Mutating an antibody Fv against a Clostridium glycosyltransferase

Target, a Clostridium glycosyltransferase (possibly a single domain): MNNIVFLHSSSELYGSDRSLLNLVKNLDKDKFNITVILPEDGPLVDKINRFDNVEVIINELAVLRRKNLSLSGMSQYFIMLIKSIKFINNLIKEKNIDIVYTNT

Starting antibody: VH: EVQLVQSGPEVKKPGASIKVSCRASGYTFTTYAITWVRQAPGQGLEWMGWIRTASGRTNSAQKFQGRVTMTTDTSTSTAYMEVRSLRSDDTAVYYCARSLFYYGTIGPLDYWGQGTLVTVSS VL: DIVMTQSPLSLPVTLGQPASISCRSSRGGPERKARRRLNWFQQRPGQSPRRLIHNASSRASGVPDRFSGSGSRTDFTLKISRVEAEDVGVYYCMQSLHYPATFGQGTKVEIK

The predicted pose of the binder on its target:
Amino acid sequence: MNNIVFLHSSSELYGSDRSLLNLVKNLDKDKFNITVILPEDGPLVDKINRFDNVEVIINELAVLRRKNLSLSGMSQYFIMLIKSIKFINNLIKEKNIDIVYTNT
Amino acid sequence: EVQLVQSGPEVKKPGASIKVSCRASGYTFTTYAITWVRQAPGQGLEWMGWIRTASGRTNSAQKFQGRVTMTTDTSTSTAYMEVRSLRSDDTAVYYCARSLFYYGTIGPLDYWGQGTLVTVSS
Amino acid sequence: DIVMTQSPLSLPVTLGQPASISCRSSRGGPERKARRRLNWFQQRPGQSPRRLIHNASSRASGVPDRFSGSGSRTDFTLKISRVEAEDVGVYYCMQSLHYPATFGQGTKVEIK
């Protein structure tokens, strides 16, 4: 059983969101445990959470990557980047993550 | 190390309110939810609700809706839980605990505060 | 609300002997999600609860390997292979598959 994490920056149903949905649908559920980290609730969440092998974590970290231009100051972005790295490293250890996929 | 430190014990009269604090340290406060659980004397654990610390969004058990308010202060990494219109059967130890927020639910409660005894008596 | 039924509610055990605690949910769900949403906690006398098991079978950090969890869908078990004096306390299962999250009644483990 392979543990994979997707870091995704949007919870809508536009291009990259639909690509993630199709990828999740086509991964073999008997070979993969899938965790998807999304910044907020949205229509993508309902579509992917219905799969038995998928867990969705809602965490602001992905929102900051997508909205870094909408936040004031480069120092706030850098602080959030460090916090994101620490969070992801802890998650990798706790869930025994084999693959980290970023949709950029 | 992760720590959740709660405010001290309190004695209240029926009809009063209580606000319990839970100060978090050793991790990034906004990356985990805070869940509130209570335990009446000699009884089991009872889930009260959760708060997403980043957004301030909350959810509470139907039993407590209308009486419980959960808030956070991210500048001090502190969660608060207030119970209004206290009754004698609200006498309990109130715990805060940390969890990841999964869609529609909470993850494991991996770290717990020390508990806050609230006694409601006339 | 989902009822989590623990059995037994009181469990006197001889030191060094095994202990087994059952937890049954009144409602199931998809097998994999149900396992991921099943947790076990230990509360020693006078202490706050601590996490023992998450995902039905995964030990939390610092939990001795004499503790193990198993089960699926509605039926879950916590086992202690050889009970030690420090294992005295109350053990709770919790489900978070269905809203609201609910705990079992607790199982008091004590040395006889």

The site centred on the target's Val54–Asn59 strand, flanked by helices bearing Asp46 and Phe87 and a loop bearing Asp52. Numbering is sequential along each chain; antibody residues are marked VH or VL, and unmarked residues belong to the target. All structures and binding outcomes here were computed, not measured. Each design was made from, and compared with, the best design so far.

Design 1. VH p.Phe101Pro, in CDR-H3, was predicted to be beneficial. Phenylalanine had rested against Ile58; proline lay against Ile57 and kept the main-chain hydrogen bond to Ile58. Its rigid ring may have steadied the loop beside the target strand. Elsewhere, VH Arg52 and VH Arg57 gained salt bridges to Asp41, while VH Thr31 lost its bond to Asn59. The mutation was carried forward.

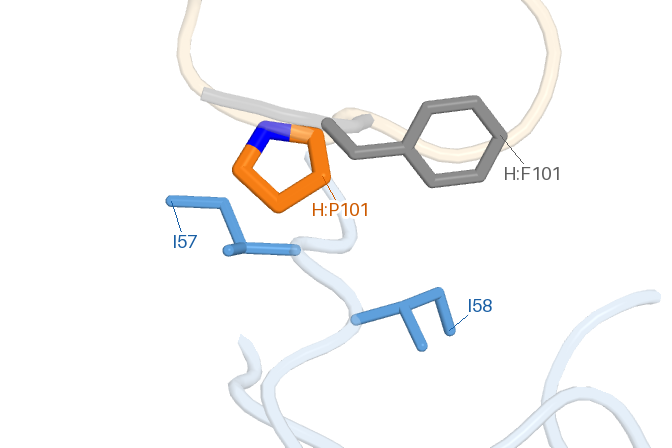
VH p.Phe101Pro beside Ile57 and Ile58, with the old side chain in gray, the new in orange and target residues in blue. Throughout, dashed lines are the polar contacts of just the one model drawn; the text goes by what most predictions agree on, which may be fewer bonds.

Design 2. With VH p.Tyr32Asp and VL p.Pro30Trp, predicted affinity fell sharply. The tyrosine, in CDR-H1, had leaned on Phe87, and the proline, in CDR-L1, on Asp52. The mutant could not be placed reliably on the target. Either a charge beside Phe87 or extra bulk beside Asp52 could have been responsible, and both mutations were dropped.

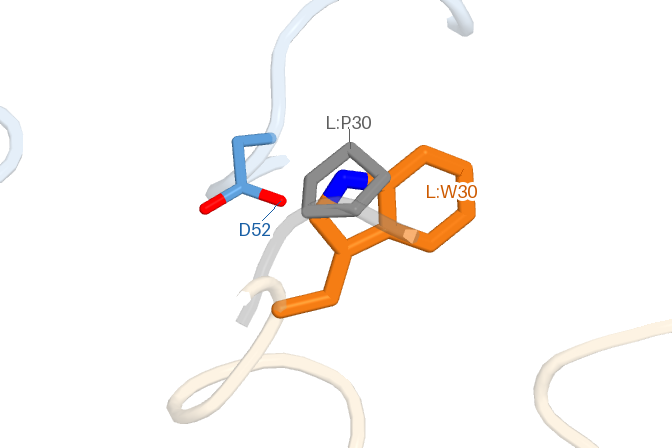
VL p.Pro30Trp with the target's Asp52.

Design 3. VH p.Ser55Asp, in CDR-H2, was predicted to be deleterious and was discarded. Serine had only grazed Glu60, and aspartate found no lasting partner. Repulsion between the two acids was a plausible cause. VH Tyr103 also shifted its packing from Asp41 to Asp46.

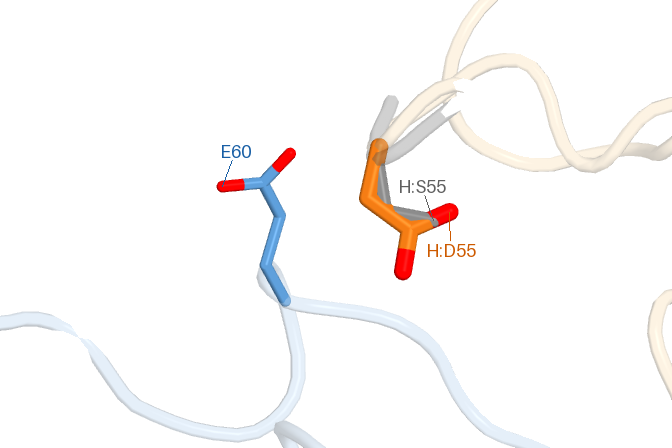
VH p.Ser55Asp with the target's Glu60.

Design 4. VH p.Tyr103Gln lowered predicted affinity. This CDR-H3 tyrosine had spread across Asp41, Val45, Asn49 and Val56 and hydrogen-bonded to Asp46. Glutamine kept the main-chain bond to Val56, touched Val45 and Ile58, and bonded to Asn49, but lost both aspartates. A slim amide apparently could not replace the broad ring and its hydroxyl, so tyrosine stayed.

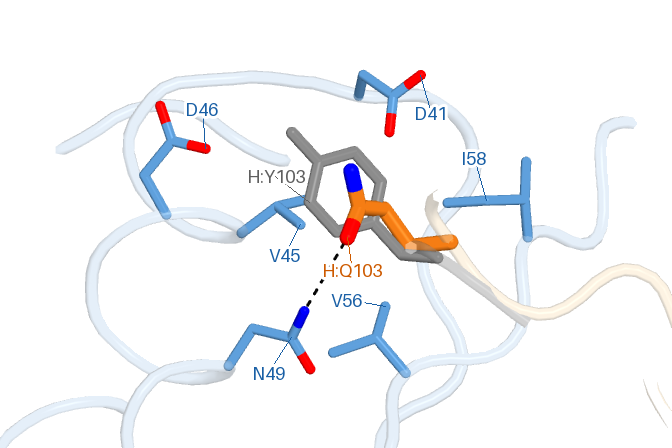
VH p.Tyr103Gln among the target's Asp41, Val45, Asp46, Asn49, Val56 and Ile58.

Design 5. The pair VH p.Tyr102His and VL p.Arg37Ser was predicted to be deleterious. Histidine, in CDR-H3, still lay against Glu55 and Ile57 and added a hydrogen bond to Glu55, but lacked tyrosine's reach to Lys95. Serine, in CDR-L1, gave up arginine's salt bridge to Glu55. Either shortening could have mattered, and neither was kept.

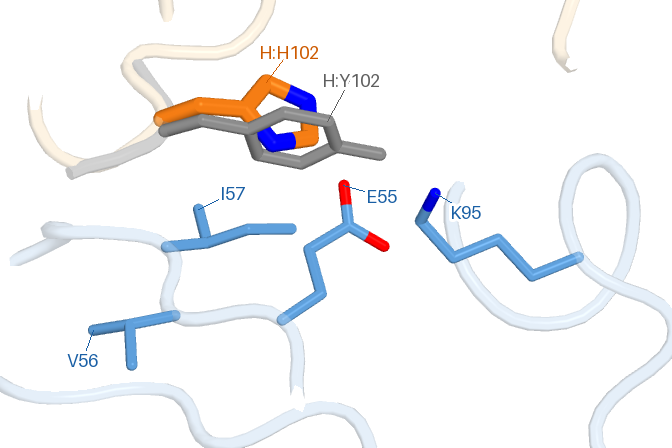
VH p.Tyr102His with the target's Glu55, Val56, Ile57 and Lys95.

Design 6. Predicted affinity rose with VH p.Thr31Asn and VL p.Arg36Tyr. Asparagine, in CDR-H1, left Leu61 but stayed against Phe87 and hydrogen-bonded to Asn59, a natural pairing of amides. In CDR-L1, tyrosine still lay along Glu55, but exchanged arginine's salt bridge there, and its bond to the Asp52 backbone, for a hydrogen bond to Asn33. VH Tyr103 also gained packing against Asp46. Both mutations were carried forward, their separate contributions unknown.

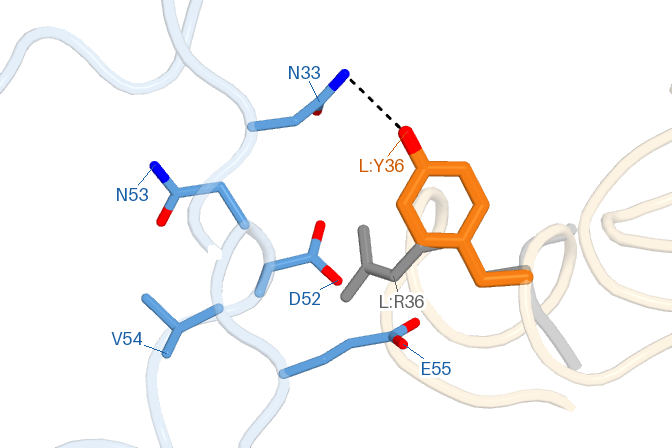
VL p.Arg36Tyr with the target's Asn33, Asp52, Asn53, Val54 and Glu55.

Design 7. VH p.Leu100Ala was predicted to be strongly deleterious. This CDR-H3 leucine had nestled against Phe87 and Leu91, and with alanine no dependable binding arrangement emerged. A methyl group was probably too small to cover that hydrophobic helix face. Leucine was retained.

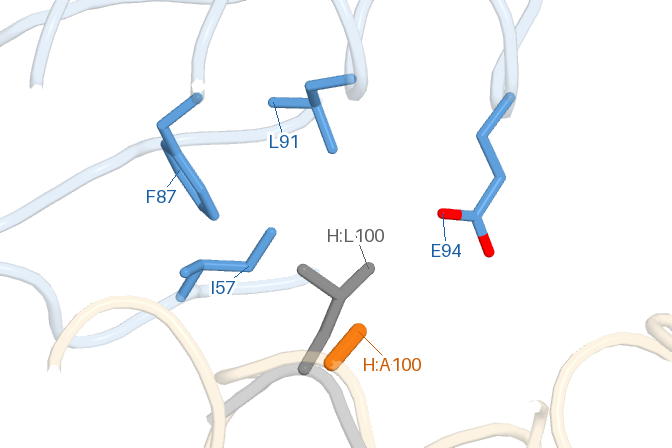
VH p.Leu100Ala, overlaid on the earlier design's pose, with the target's Ile57, Phe87, Leu91 and Glu94.

Design 8. Combining VH p.Leu100Glu with VH p.Pro101Met caused a large fall in predicted affinity. The model was too uncertain to assign contacts. Glutamate would have brought charge to leucine's nonpolar site on Phe87 and Leu91, and methionine would have loosened the backbone where proline met Ile57 and Ile58. The effects could not be separated, and the pair was rejected.

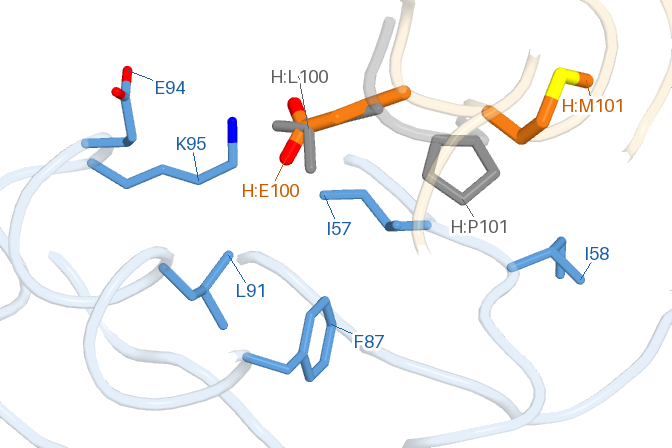
VH p.Leu100Glu and VH p.Pro101Met with the target's Ile57, Ile58, Phe87, Leu91, Glu94 and Lys95.

Design 9. VL p.Pro30Thr with VL p.Arg32Asn, both in CDR-L1, was predicted to be deleterious. Threonine lost proline's hold on Asp52. Arginine had hydrogen-bonded to Asn33 and the backbone of Lys29, Phe32 and Asp52, whereas the shorter asparagine merely brushed Asp52. VL Lys33 and VL Tyr36 also lost bonds, suggesting a wider loosening of the loop. Neither mutation was kept.

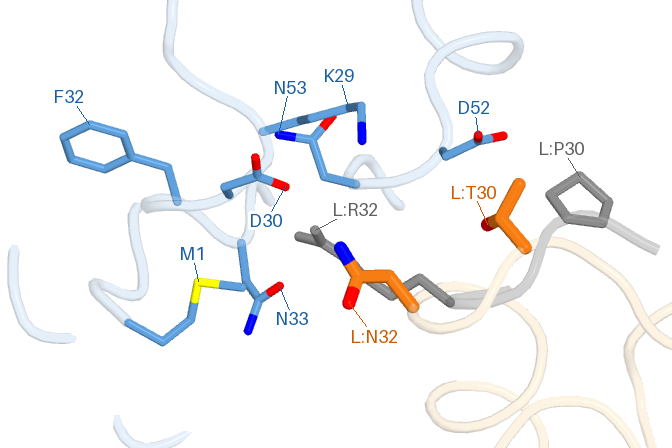
VL p.Pro30Thr and VL p.Arg32Asn with the target's Met1, Lys29, Asp30, Phe32, Asn33, Asp52 and Asn53.

Design 10. Predicted affinity fell with VH p.Arg52Lys and VH p.Tyr103His, and both were set aside. Lysine, in CDR-H2, preserved the charge but neither the salt bridge to Asp41 nor the contact with Ile58, perhaps for want of arginine's flat guanidinium group. Histidine kept the bonds to Asp46 and Val56, but its smaller ring missed Asp41, Asn49 and Ile58. VH Pro101 also lost its main-chain bond to Ile58.

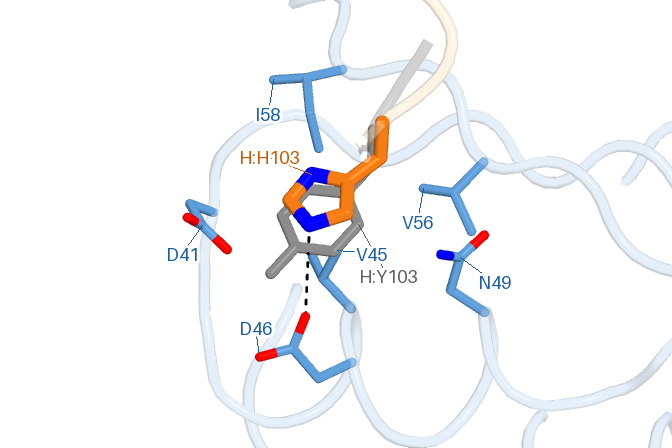
VH p.Tyr103His among the target's Asp41, Val45, Asp46, Asn49, Val56 and Ile58.

Design 11. VH p.Tyr32Arg was predicted to be strongly deleterious. Arginine abandoned tyrosine's contact with Phe87 and only skimmed Glu94, which lost its salt bridge to the framework residue VL Arg51. An aromatic partner seemed to suit Phe87 better than a flexible, charged one. Tyrosine remained.

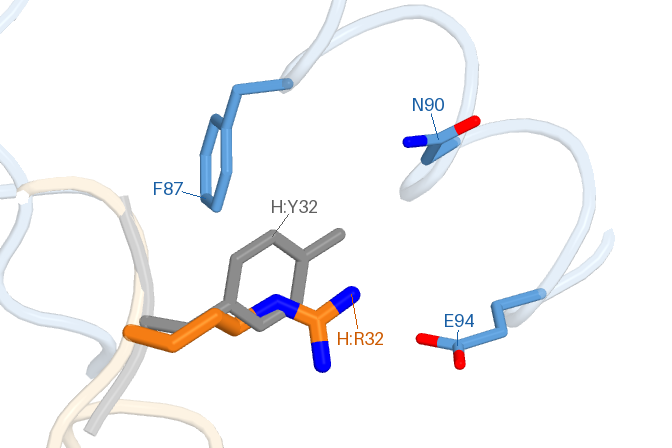
VH p.Tyr32Arg with the target's Phe87, Asn90 and Glu94.

Design 12. Together, VH p.Asn31His and VL p.Glu31Pro raised predicted affinity. Asparagine had engaged Asn59 and Phe87; histidine bonded to Asn59 through the backbone and spread over Asn59, Leu61, Lys83 and Phe87. In CDR-L1, proline, like glutamate, scarcely met Asp52. Broader packing, a stiffer loop or removal of an acid near Asp52 could each have helped. Both mutations entered the best design so far.

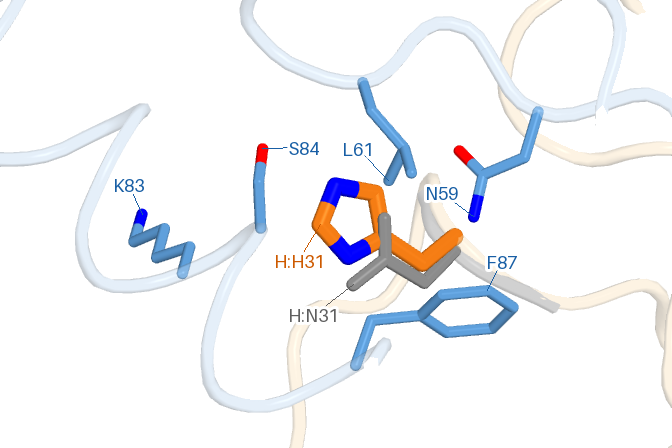
VH p.Asn31His with the target's Asn59, Leu61, Lys83, Ser84 and Phe87.

Design 13. VL p.Tyr36His was predicted to be beneficial and was adopted. Tyrosine had bonded to Asn33 and rested on Asn33 and Glu55, whereas histidine made only glancing contact with either. The framework residue VL His54 newly met Glu94, but the contacts did not clearly explain the gain.

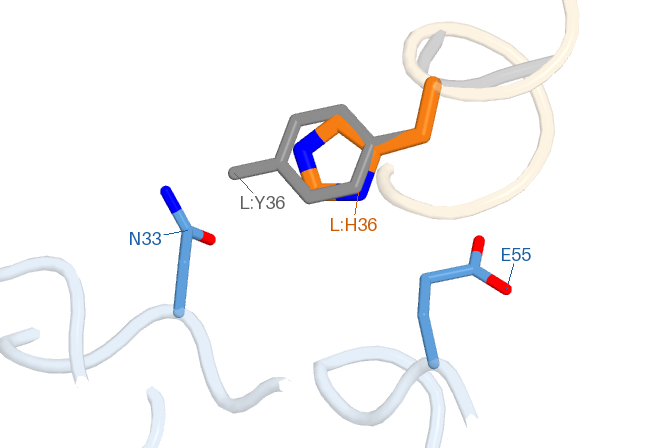
VL p.Tyr36His with the target's Asn33 and Glu55.

Design 14. With VH p.Pro101Ser and VL p.Arg37Lys, predicted affinity dropped steeply. Lysine preserved the salt bridge to Glu55. Serine kept the main-chain bond to Ile58 but lost proline's contact with Ile57, while VH Leu100 came away from Ile57 and Leu91, and VH His31 from Leu61. This suggested a loosened CDR-H3, although the lysine could not be excluded as a cause. Both were discarded.

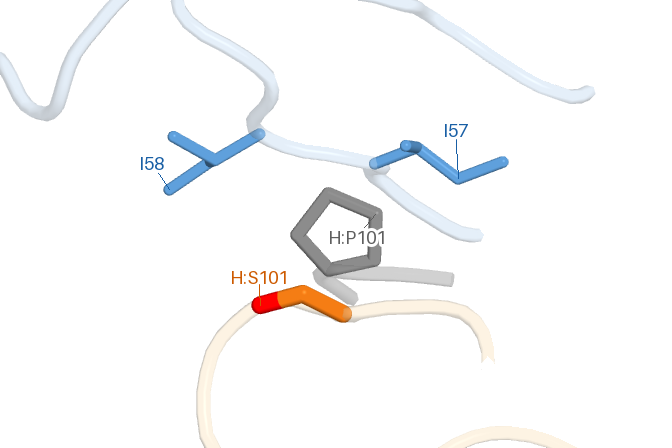
VH p.Pro101Ser with the target's Ile57 and Ile58.

Design 15. VH p.Tyr32Arg, now made in the newer background, was again predicted to be strongly deleterious and was rejected. This time no trustworthy complex was obtained. Loss of the tyrosine ring against Phe87 remained the likely explanation.

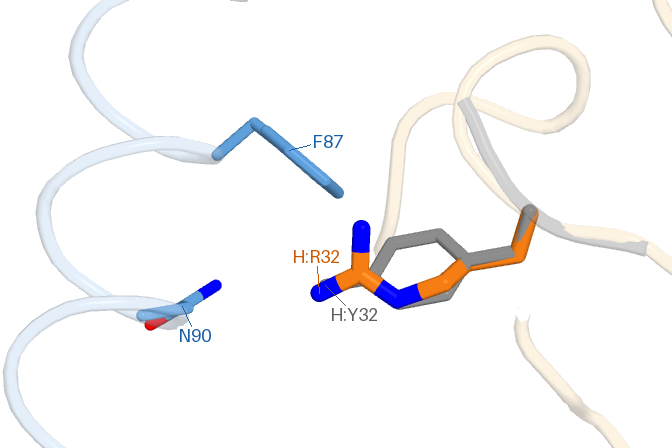
VH p.Tyr32Arg, overlaid on the earlier design's pose, with the target's Phe87 and Asn90.

Design 13 was the best overall, with a confidently modelled interface and a predicted affinity far above that of the starting antibody. Its net mutations were VH p.Thr31His, VH p.Phe101Pro, VL p.Glu31Pro and VL p.Arg36His.

Final antibody: VH: EVQLVQSGPEVKKPGASIKVSCRASGYTFTHYAITWVRQAPGQGLEWMGWIRTASGRTNSAQKFQGRVTMTTDTSTSTAYMEVRSLRSDDTAVYYCARSLPYYGTIGPLDYWGQGTLVTVSS VL: DIVMTQSPLSLPVTLGQPASISCRSSRGGPPRKARHRLNWFQQRPGQSPRRLIHNASSRASGVPDRFSGSGSRTDFTLKISRVEAEDVGVYYCMQSLHYPATFGQGTKVEIK

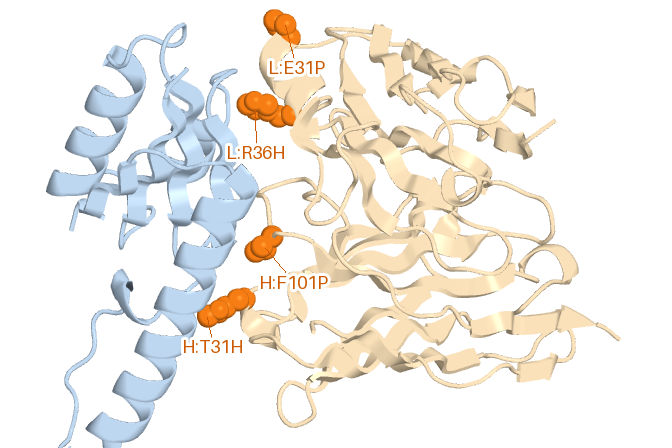
The final complex, with the target in pale blue, the antibody in pale orange and side chains differing from the start as orange spheres.

For this target, the predictions favored a CDR-H3 bonded through its main chain to Val56 and Ile58, with a rigid VH Pro101 against Ile57 and the broad VH Tyr103 reaching Asp46. The hydrophobic face at Phe87 and Leu91 called for the nonpolar bulk of VH Leu100 and the aromatic VH Tyr32.

Around this core, the preferred designs had VH His31 near Asn59, VH Tyr102 reaching Lys95, and long basic side chains: VH Arg52 and VH Arg57 at Asp41, VL Arg37 at Glu55, and VL Arg32 and VL Lys33 along the target's backbone. Several of these were changed only in pairs, or never, so their individual importance was less certain. VL position 36 needed neither a salt bridge nor close contact. The predictions argued against shrinking VH Leu100 or VH Tyr103, putting a charge in place of VH Tyr32, and placing an acid beside Glu60.